# Shaping a nanobody against a plant BolA protein

A histidine stands partway along a helix of the BolA protein from Pentapetalae, among leucine, valine, arginine and tyrosine side chains and beside a β-strand. This surface is the target for a 121-residue nanobody.

Target sequence: MASRAVASRAIRIKTKLSSELKPVLIDVEDVSHQHAGHAAVKHSGSGGETHFNVKIVSDKFDGQSLVKRHRMVYGLLDDELGSGLHALSIVAKTPKEA

Starting nanobody: QVQLVESGGGLVQAGGSLRLSCTASGYISGIVLMAWYRQAPGKERELVAAIDREGYADYADSVKGRFTISRDNTKNTVSLQMDSLKPEDTAVYYCNALALMIRGRRLRDFWGQGTQVTVSS

Modelled complex:
């Protein structure tokens, strides 16, 4: 029986955002346990990895409003949002703002 | 299914202050960002201020230092304190919530009906 090596969602998120945004700081935290009261989360098939907090500090946000930064980050994670990422809270700043 | 209700608009003389308030109801757990926009007659709607869940805020250059956005997560309310008002601040002000929808896992904007702010010289 062949099994596929699959990076965790946390690693996939960190890898994707690091590649696209070249951040000087990135912190990806799985906070799914704080929302364990949701039965749908329990039945997702992964047993977790549904709720994440992400902090990103990147020059790519320079000149961009918070609204645009949110749309950019959520857009980059569209595949994850379509495959079991239920909630994402972000802090997106430039180095000058950090 | 996010409902936004604004209040606090009105007529004020230049140099005066107003405080706008917006209360969210319905599917509030999906809200990731709240903002104020404004639209003056004949102009495009523009972002005025936005605030994230942690309270980090940004502002349009034209209002920086005069306007303060704040958020009360216990009351699901976002406020805009507008000080040192100028006639060019005259506009309809709209509350906006950017929410991650359960179905489809997509960001969606929700808008209030708007509240008029008129600054007379």
């Amino acid at each position: 029986m062949a099994s596929r090596a699959v990076a965790s969602r946390a690693i996939r998120i960190k890898t994707k955002l690091s590649s696209e945004l070249k951040p000087v700081l990135i912190d990806v935290e799985d906070v799914s346990h704080q929302h364990a009261g949701h039965a749908a989360v329990k039945h997702s098939g992964s047993g977790g990895e549904t709720h994440f907090n992400v902090k990103i500090v990147s020059d790519k946000f320079d000149g961009q409003s918070l609204v645009k930064r949110h749309r950019m980050v959520y857009g980059l994670l569209d595949d994850e949002l379509g495959s079991g990422l239920h909630a994402l809270s972000i802090v997106a700043k430039t180095p000058k703002e950090a | 299914q996010v409902q936004l209700v604004e209040s606090g608009g009105g007529l004020v003389q230049a140099g005066g202050s107003l405080r706008l308030s917006c209360t969210a109801s319905g599917y509030i757990s999906g809200i990731v960002l709240m903002a104020w926009y404004r639209q003056a007659p004949g102009k495009e709607r523009e972002l005025v201020a936005a605030i994230d869940r942690e309270g980090y805020a940004d502002y349009a250059d034209s209002v920086k230092g005069r306007f303060t956005i704040s958020r009360d997560n216990t009351k699901n309310t976002v406020s805009l304190q507008m000080d040192s008002l100028k006639p060019e601040d005259t506009a309809v002000y709209y509350c906006n919530a950017l929410a991650l929808m359960i179905r489809g896992r997509r960001l969606r904007d929700f808008w209030g009906q708007g509240t008029q702010v008129t600054v007379s010289s």

All structures and binding outcomes here come from computation, not experiment. Residues are numbered sequentially along each chain, without an antibody numbering scheme. Each round changes the best nanobody so far, called the parent, and is compared with it.

## Round 1: E54S

The nanobody's E54, in CDR2, rests against target V91. With serine there, the design is slightly less bulky at this spot and proves superior by the score, so E54S is carried forward. S54 only grazes V91, and the benefit may come from removing a charge beside a nonpolar side chain.

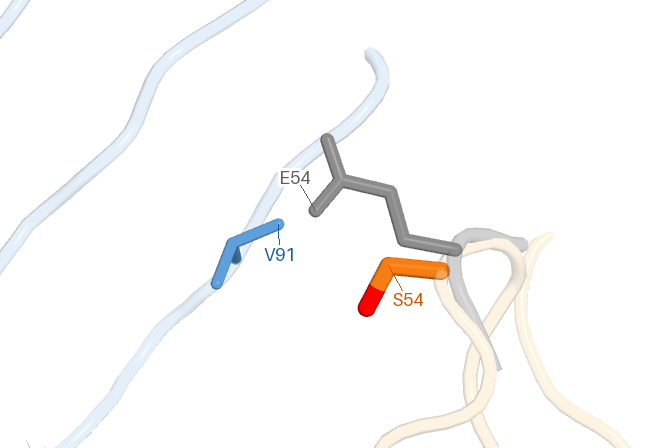
E54S near target V91, with the old side chain gray, the new one orange and target residues blue. The close-ups each come from a single predicted structure, whose polar contacts are dashed; the discussion ignores those that don't recur across predictions.

## Round 2: V32H and I51W

V32 in CDR1 lies against target H70 and Y74, while I51 in CDR2 grazes target L66. The variant is far inferior by the score, and no reliable complex is predicted. Either larger ring could be responsible.

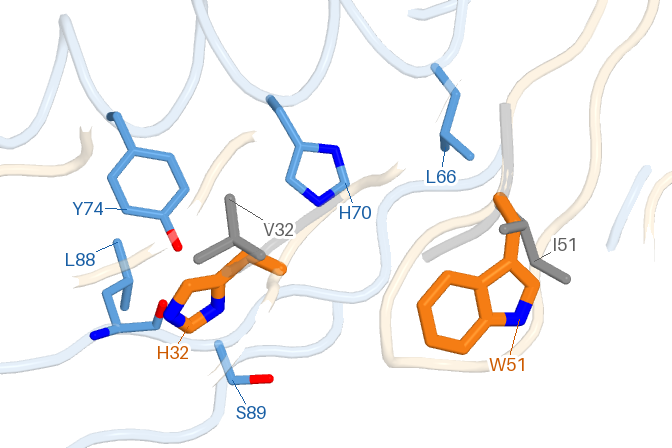
V32H and I51W laid onto the parent's pose, near target L66, H70 and Y74.

## Round 3: L107E

L107 in CDR3 leans on target R71 and Y74. By the score, the glutamate variant is far inferior, although E107 forms a salt bridge with R71 and still meets Y74. The ion pair probably fails to repay the loss of nonpolar packing and the cost of stripping water from a carboxylate.

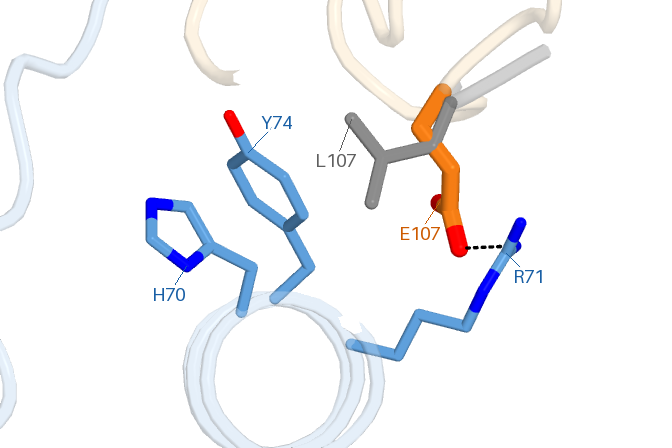
L107E with target H70, R71 and Y74.

## Round 4: D58E, L98V and L107M

D58 in CDR2 contacts target L66 and hydrogen-bonds to its backbone. In CDR3, L98 brushes target H70 and R71, and L107 covers R71 and Y74. Though chemically conservative, the combination is far inferior by the score. It has no dependable pose from which to identify a cause.

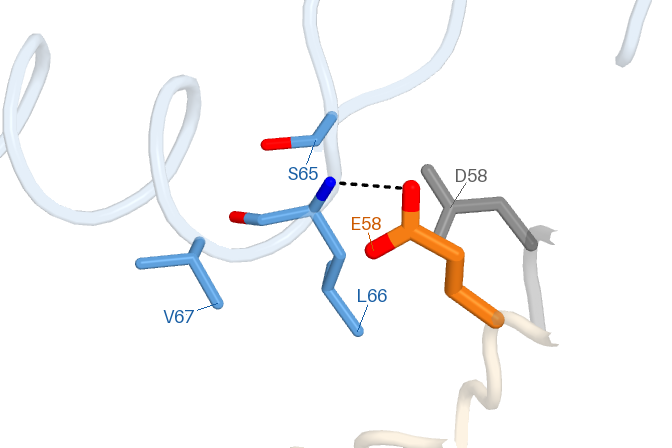
D58E beside target S65, L66 and V67.

## Round 5: L33S and R53K

L33 in CDR1 nestles against target L66, V67 and H70, whereas R53 in CDR2 hardly reaches target S89. The score places this variant far below the parent, and its binding mode is uncertain. Serine is the likelier cause, since it gives up most of leucine's nonpolar surface, but the changes are not separated.

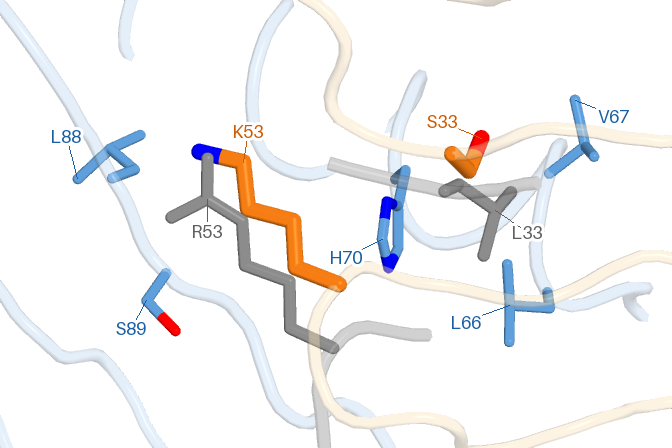
L33S and R53K with target L66, V67, H70 and S89.

## Round 6: L33V and D52L

L33, which meets target L66, V67 and H70, changes along with CDR2's D52, which skims L66, H70 and I90. The pair is far inferior by the score.

V33 loses L66, while L52 settles against L66 and H70. Nanobody R106 gains a salt bridge with target D78, but framework L47 leaves target V67, and nanobody Y56 loses its contact with target K93 and its hydrogen bond to E97. The scattered losses suggest that the nanobody has shifted.

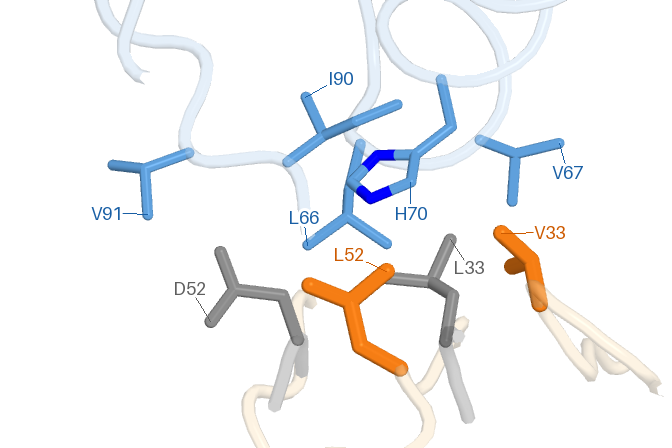
L33V and D52L with target L66, V67, H70 and I90.

## Round 7: Y56F and L100F

Y56 in CDR2 lies against target L66, K93 and E97, hydrogen-bonding to the last. L100 in CDR3 contacts target Y74 and L81. The variant is inferior by the score.

F56 keeps its neighbors but lacks the hydrogen bond. F100 additionally reaches target H86, A87 and L88, while nanobody R105 leaves L81. The larger ring may displace part of CDR3, though neither change is tested alone.

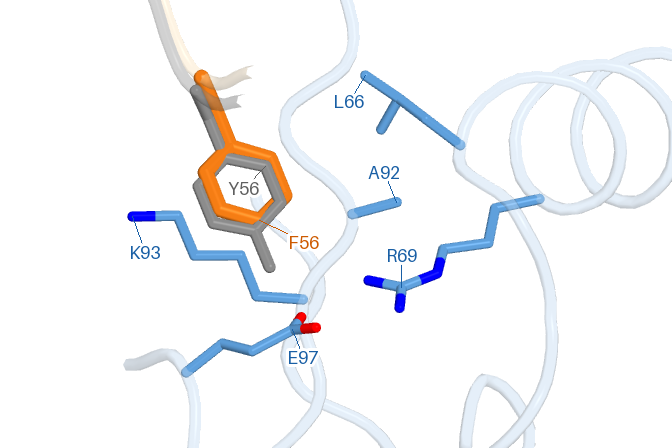
Y56F among target L66, K93 and E97.

## Round 8: L98W

L98 in CDR3 makes only light contact with target H70 and R71. Tryptophan proves inferior by the score. W98 presses on H70, R71 and Y74, and nanobody D52 moves against H70. However, nanobody A50 leaves target L66, and Y56 loses its K93 contact and E97 hydrogen bond. The bulky ring seems to gain local contact by prying CDR2 out of place.

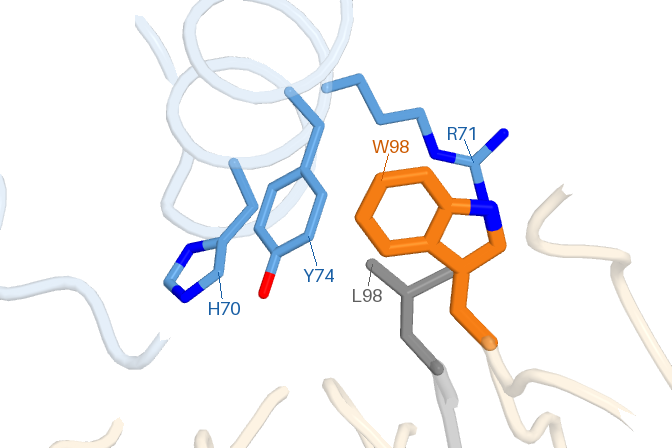
L98W against target H70, R71 and Y74.

## Round 9: Y56E and L98D

Acids replace Y56, which spans target L66, K93 and E97, and L98, which brushes target H70 and R71. By the score, the result is inferior.

E56 pairs with K93, and D98 pairs with R71 and contacts Y74. Nanobody D52 meets H70, and nanobody N96 and R105 gain hydrogen bonds to target R71 and G82. Yet the ring's packing is gone, nanobody A50 leaves L66, and R105 leaves L81. The new polar contacts apparently do not compensate.

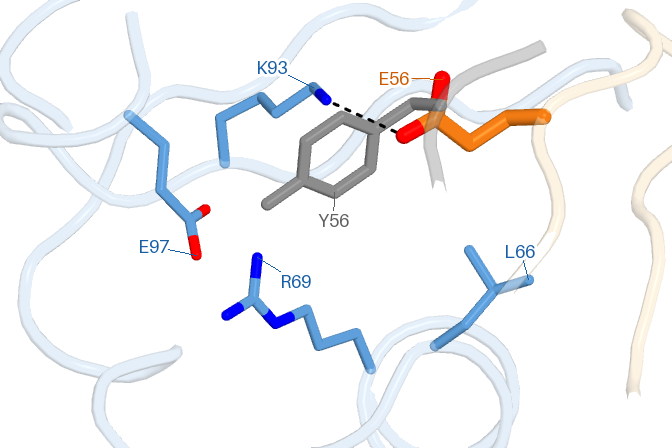
Y56E near target L66, K93 and E97.

## Round 10: L33D

L33, seated on target L66, V67 and H70, now changes alone. Aspartate is far inferior by the score and yields no convincing complex. A short, charged side chain is probably a poor match for this largely nonpolar patch.

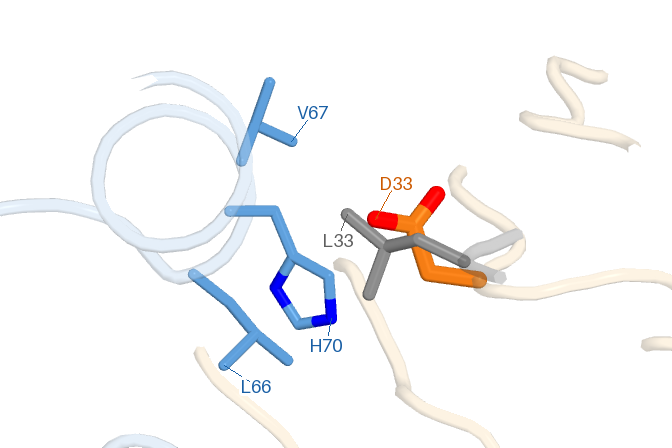
L33D laid onto the parent's pose, beside target L66, V67 and H70.

## Round 11: D52E and L100Y

D52 lightly touches target L66, H70 and I90, and L100 rests on target Y74 and L81. The variant is far inferior by the score, with no trustworthy pose. A ring at 100 also accompanied the decline in round 7, which casts suspicion on tyrosine without isolating it.

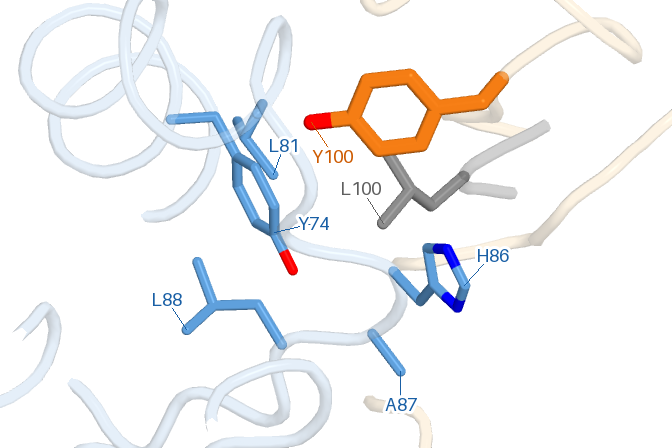
L100Y near target Y74, L81, H86 and L88.

## Round 12: V32L

V32 in CDR1 contacts target H70 and Y74. One added carbon leaves the design far inferior by the score, and the prediction settles on no clear pose. The contacts do not explain so large an effect.

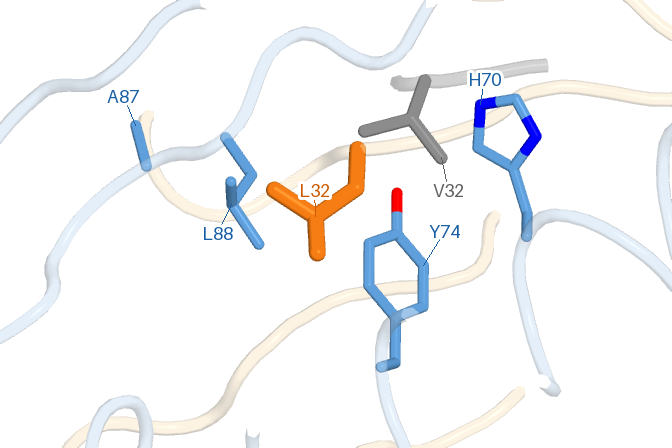
V32L with target H70, Y74, A87 and L88.

## Round 13: D58G and R105G

D58 touches target L66 and bonds to its backbone, while R105 in CDR3 lies on target L81 and H86. The double glycine variant is superior by the score and becomes the parent.

G58 barely reaches L66, and G105 barely reaches L81. Lost contacts do not explain a gain, but removing charges beside leucines or freeing the backbone might. Neither change can be credited alone.

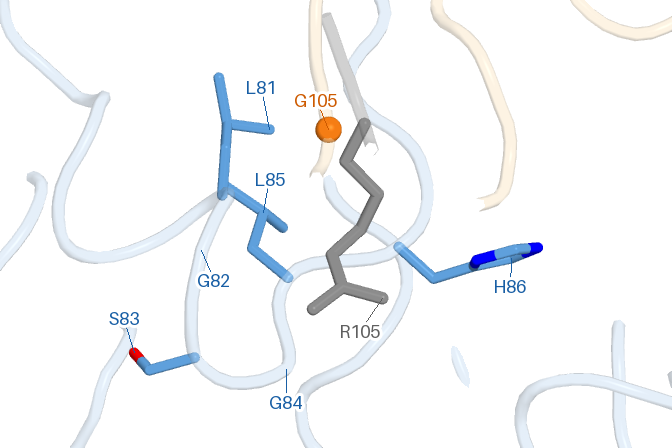
R105G beside target L81, G82 and H86.

## Round 14: D52E, Y56F and I102P

In this parent, D52 skims target H70, I90 and V91. Y56 contacts target L66, K93 and E97, hydrogen-bonding to E97, and I102 in CDR3 has no steady partner. The variant is superior by the score, and all three changes are kept.

E52 now lies against L66, H70 and V91 and hydrogen-bonds to both H70 and the backbone of target A92. F56 retains its packing without the hydrogen bond, and P102 still has no steady contact. Glutamate's longer reach is a plausible source of the gain, though proline may also stiffen CDR3. D52E and Y56F each appeared in an inferior variant earlier, so their companions or the parent evidently matter.

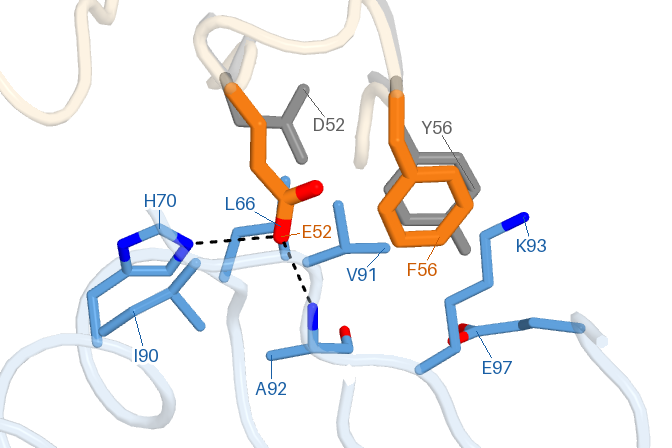
Y56F and D52E with target L66, H70, V91, A92, K93 and E97.

## Round 15: V32Y and L107R

V32 now contacts target Y74, and L107 covers R71 and Y74. The score rates the variant inferior. Y32 keeps Y74, while R107 keeps Y74, leaves R71 and forms a salt bridge with target D78. Nanobody L100 also slips off Y74.

As in round 3, a charge at 107 may be a poor trade for leucine, although Y32 could contribute. Since tyrosine still gives a pose here, size alone is unlikely to explain round 12.

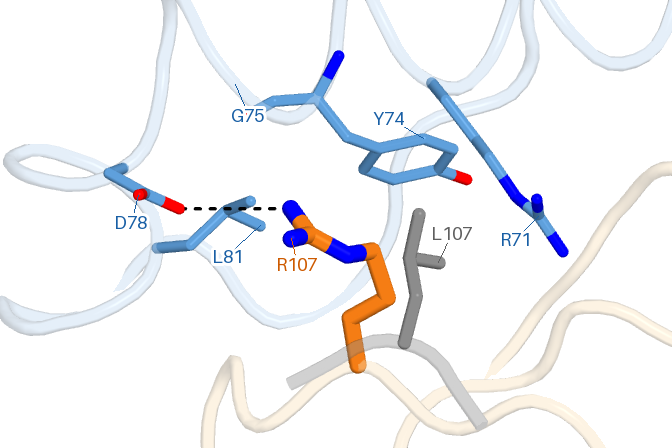
L107R near target R71, Y74 and D78.

## Round 16: L33F and E52Q

L33 contacts target L66, V67 and H70, and E52 bridges target H70 and the A92 backbone. This pair is far inferior by the score and lacks a credible pose. Phenylalanine may crowd the helix, or the neutral amide may hold the hydrogen bonds less well.

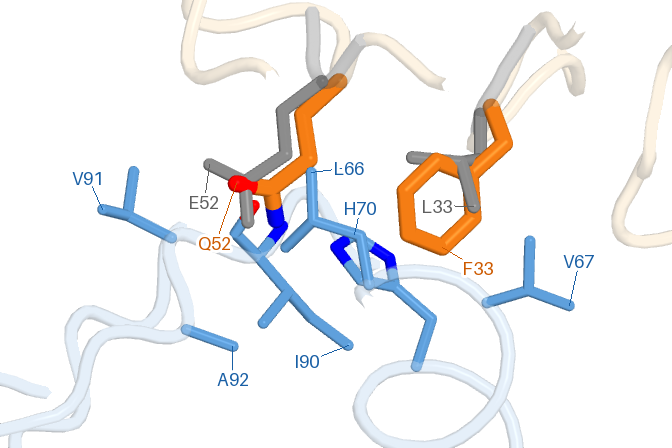
E52Q and L33F laid onto the parent's pose, near target L66, V67, H70 and A92.

## Round 17: L33H, E52L and G105L

The changes replace L33 on target L66, V67 and H70, E52 with its bonds to H70 and A92, and G105 at the fringe of target L81. By the score the variant is far inferior, and no reliable complex emerges. Leucine cannot make glutamate's side-chain hydrogen bonds and histidine makes position 33 more polar, but the effects cannot be separated.

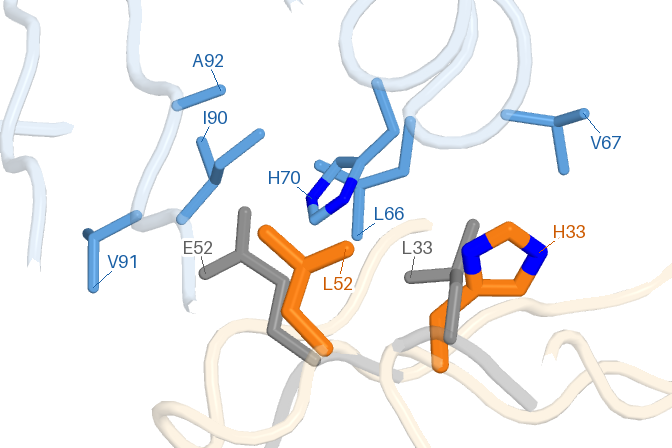
E52L and L33H laid onto the parent's pose, near target L66, V67, H70 and A92.

## What the target asks of a binder

The best design comes from round 14 and carries D52E, E54S, Y56F, D58G, I102P and R105G. It is far superior to the start by the score, and its interface is predicted with confidence.

Final nanobody: QVQLVESGGGLVQAGGSLRLSCTASGYISGIVLMAWYRQAPGKERELVAAIERSGFAGYADSVKGRFTISRDNTKNTVSLQMDSLKPEDTAVYYCNALALMPRGGRLRDFWGQGTQVTVSS

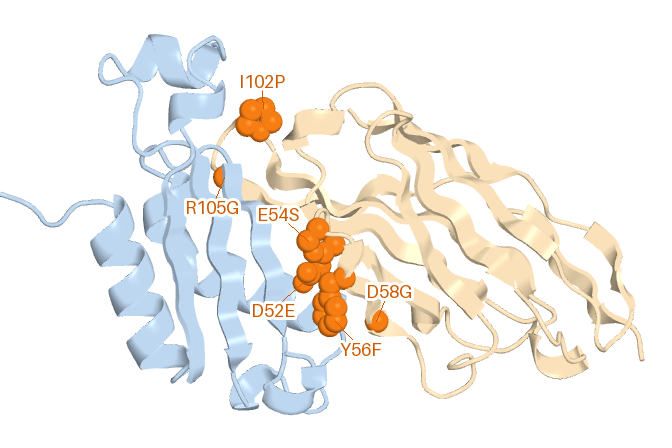
The final complex, with the target pale blue, the nanobody pale orange and side chains that differ from the start as orange spheres.

The predictions favor closely fitted nonpolar side chains along the target helix. Nanobody L33 covers target L66, V67 and H70, supported by L47 on V67 and A50 on L66. Every variant replacing L33 falls far behind, though only aspartate is tested alone. Nanobody V32, L100 and L107 gather around target Y74, with L100 also reaching L81, and L98 and L107 meeting R71.

The favored polar contacts are nanobody E52 bonding to target H70 and the A92 backbone, and nanobody D109, never varied, pairing with target R71. Position 56 appears to suit an aromatic ring across target L66, K93 and E97, with the hydroxyl dispensable. Small, uncharged residues serve at 54, 58 and 105.

The predictions discourage replacing V32 or L33, placing large rings at 98 or 100, and trading packing for salt bridges at 56, 98 or 107. On this surface, an added contact seems useful only when the existing nonpolar fit survives.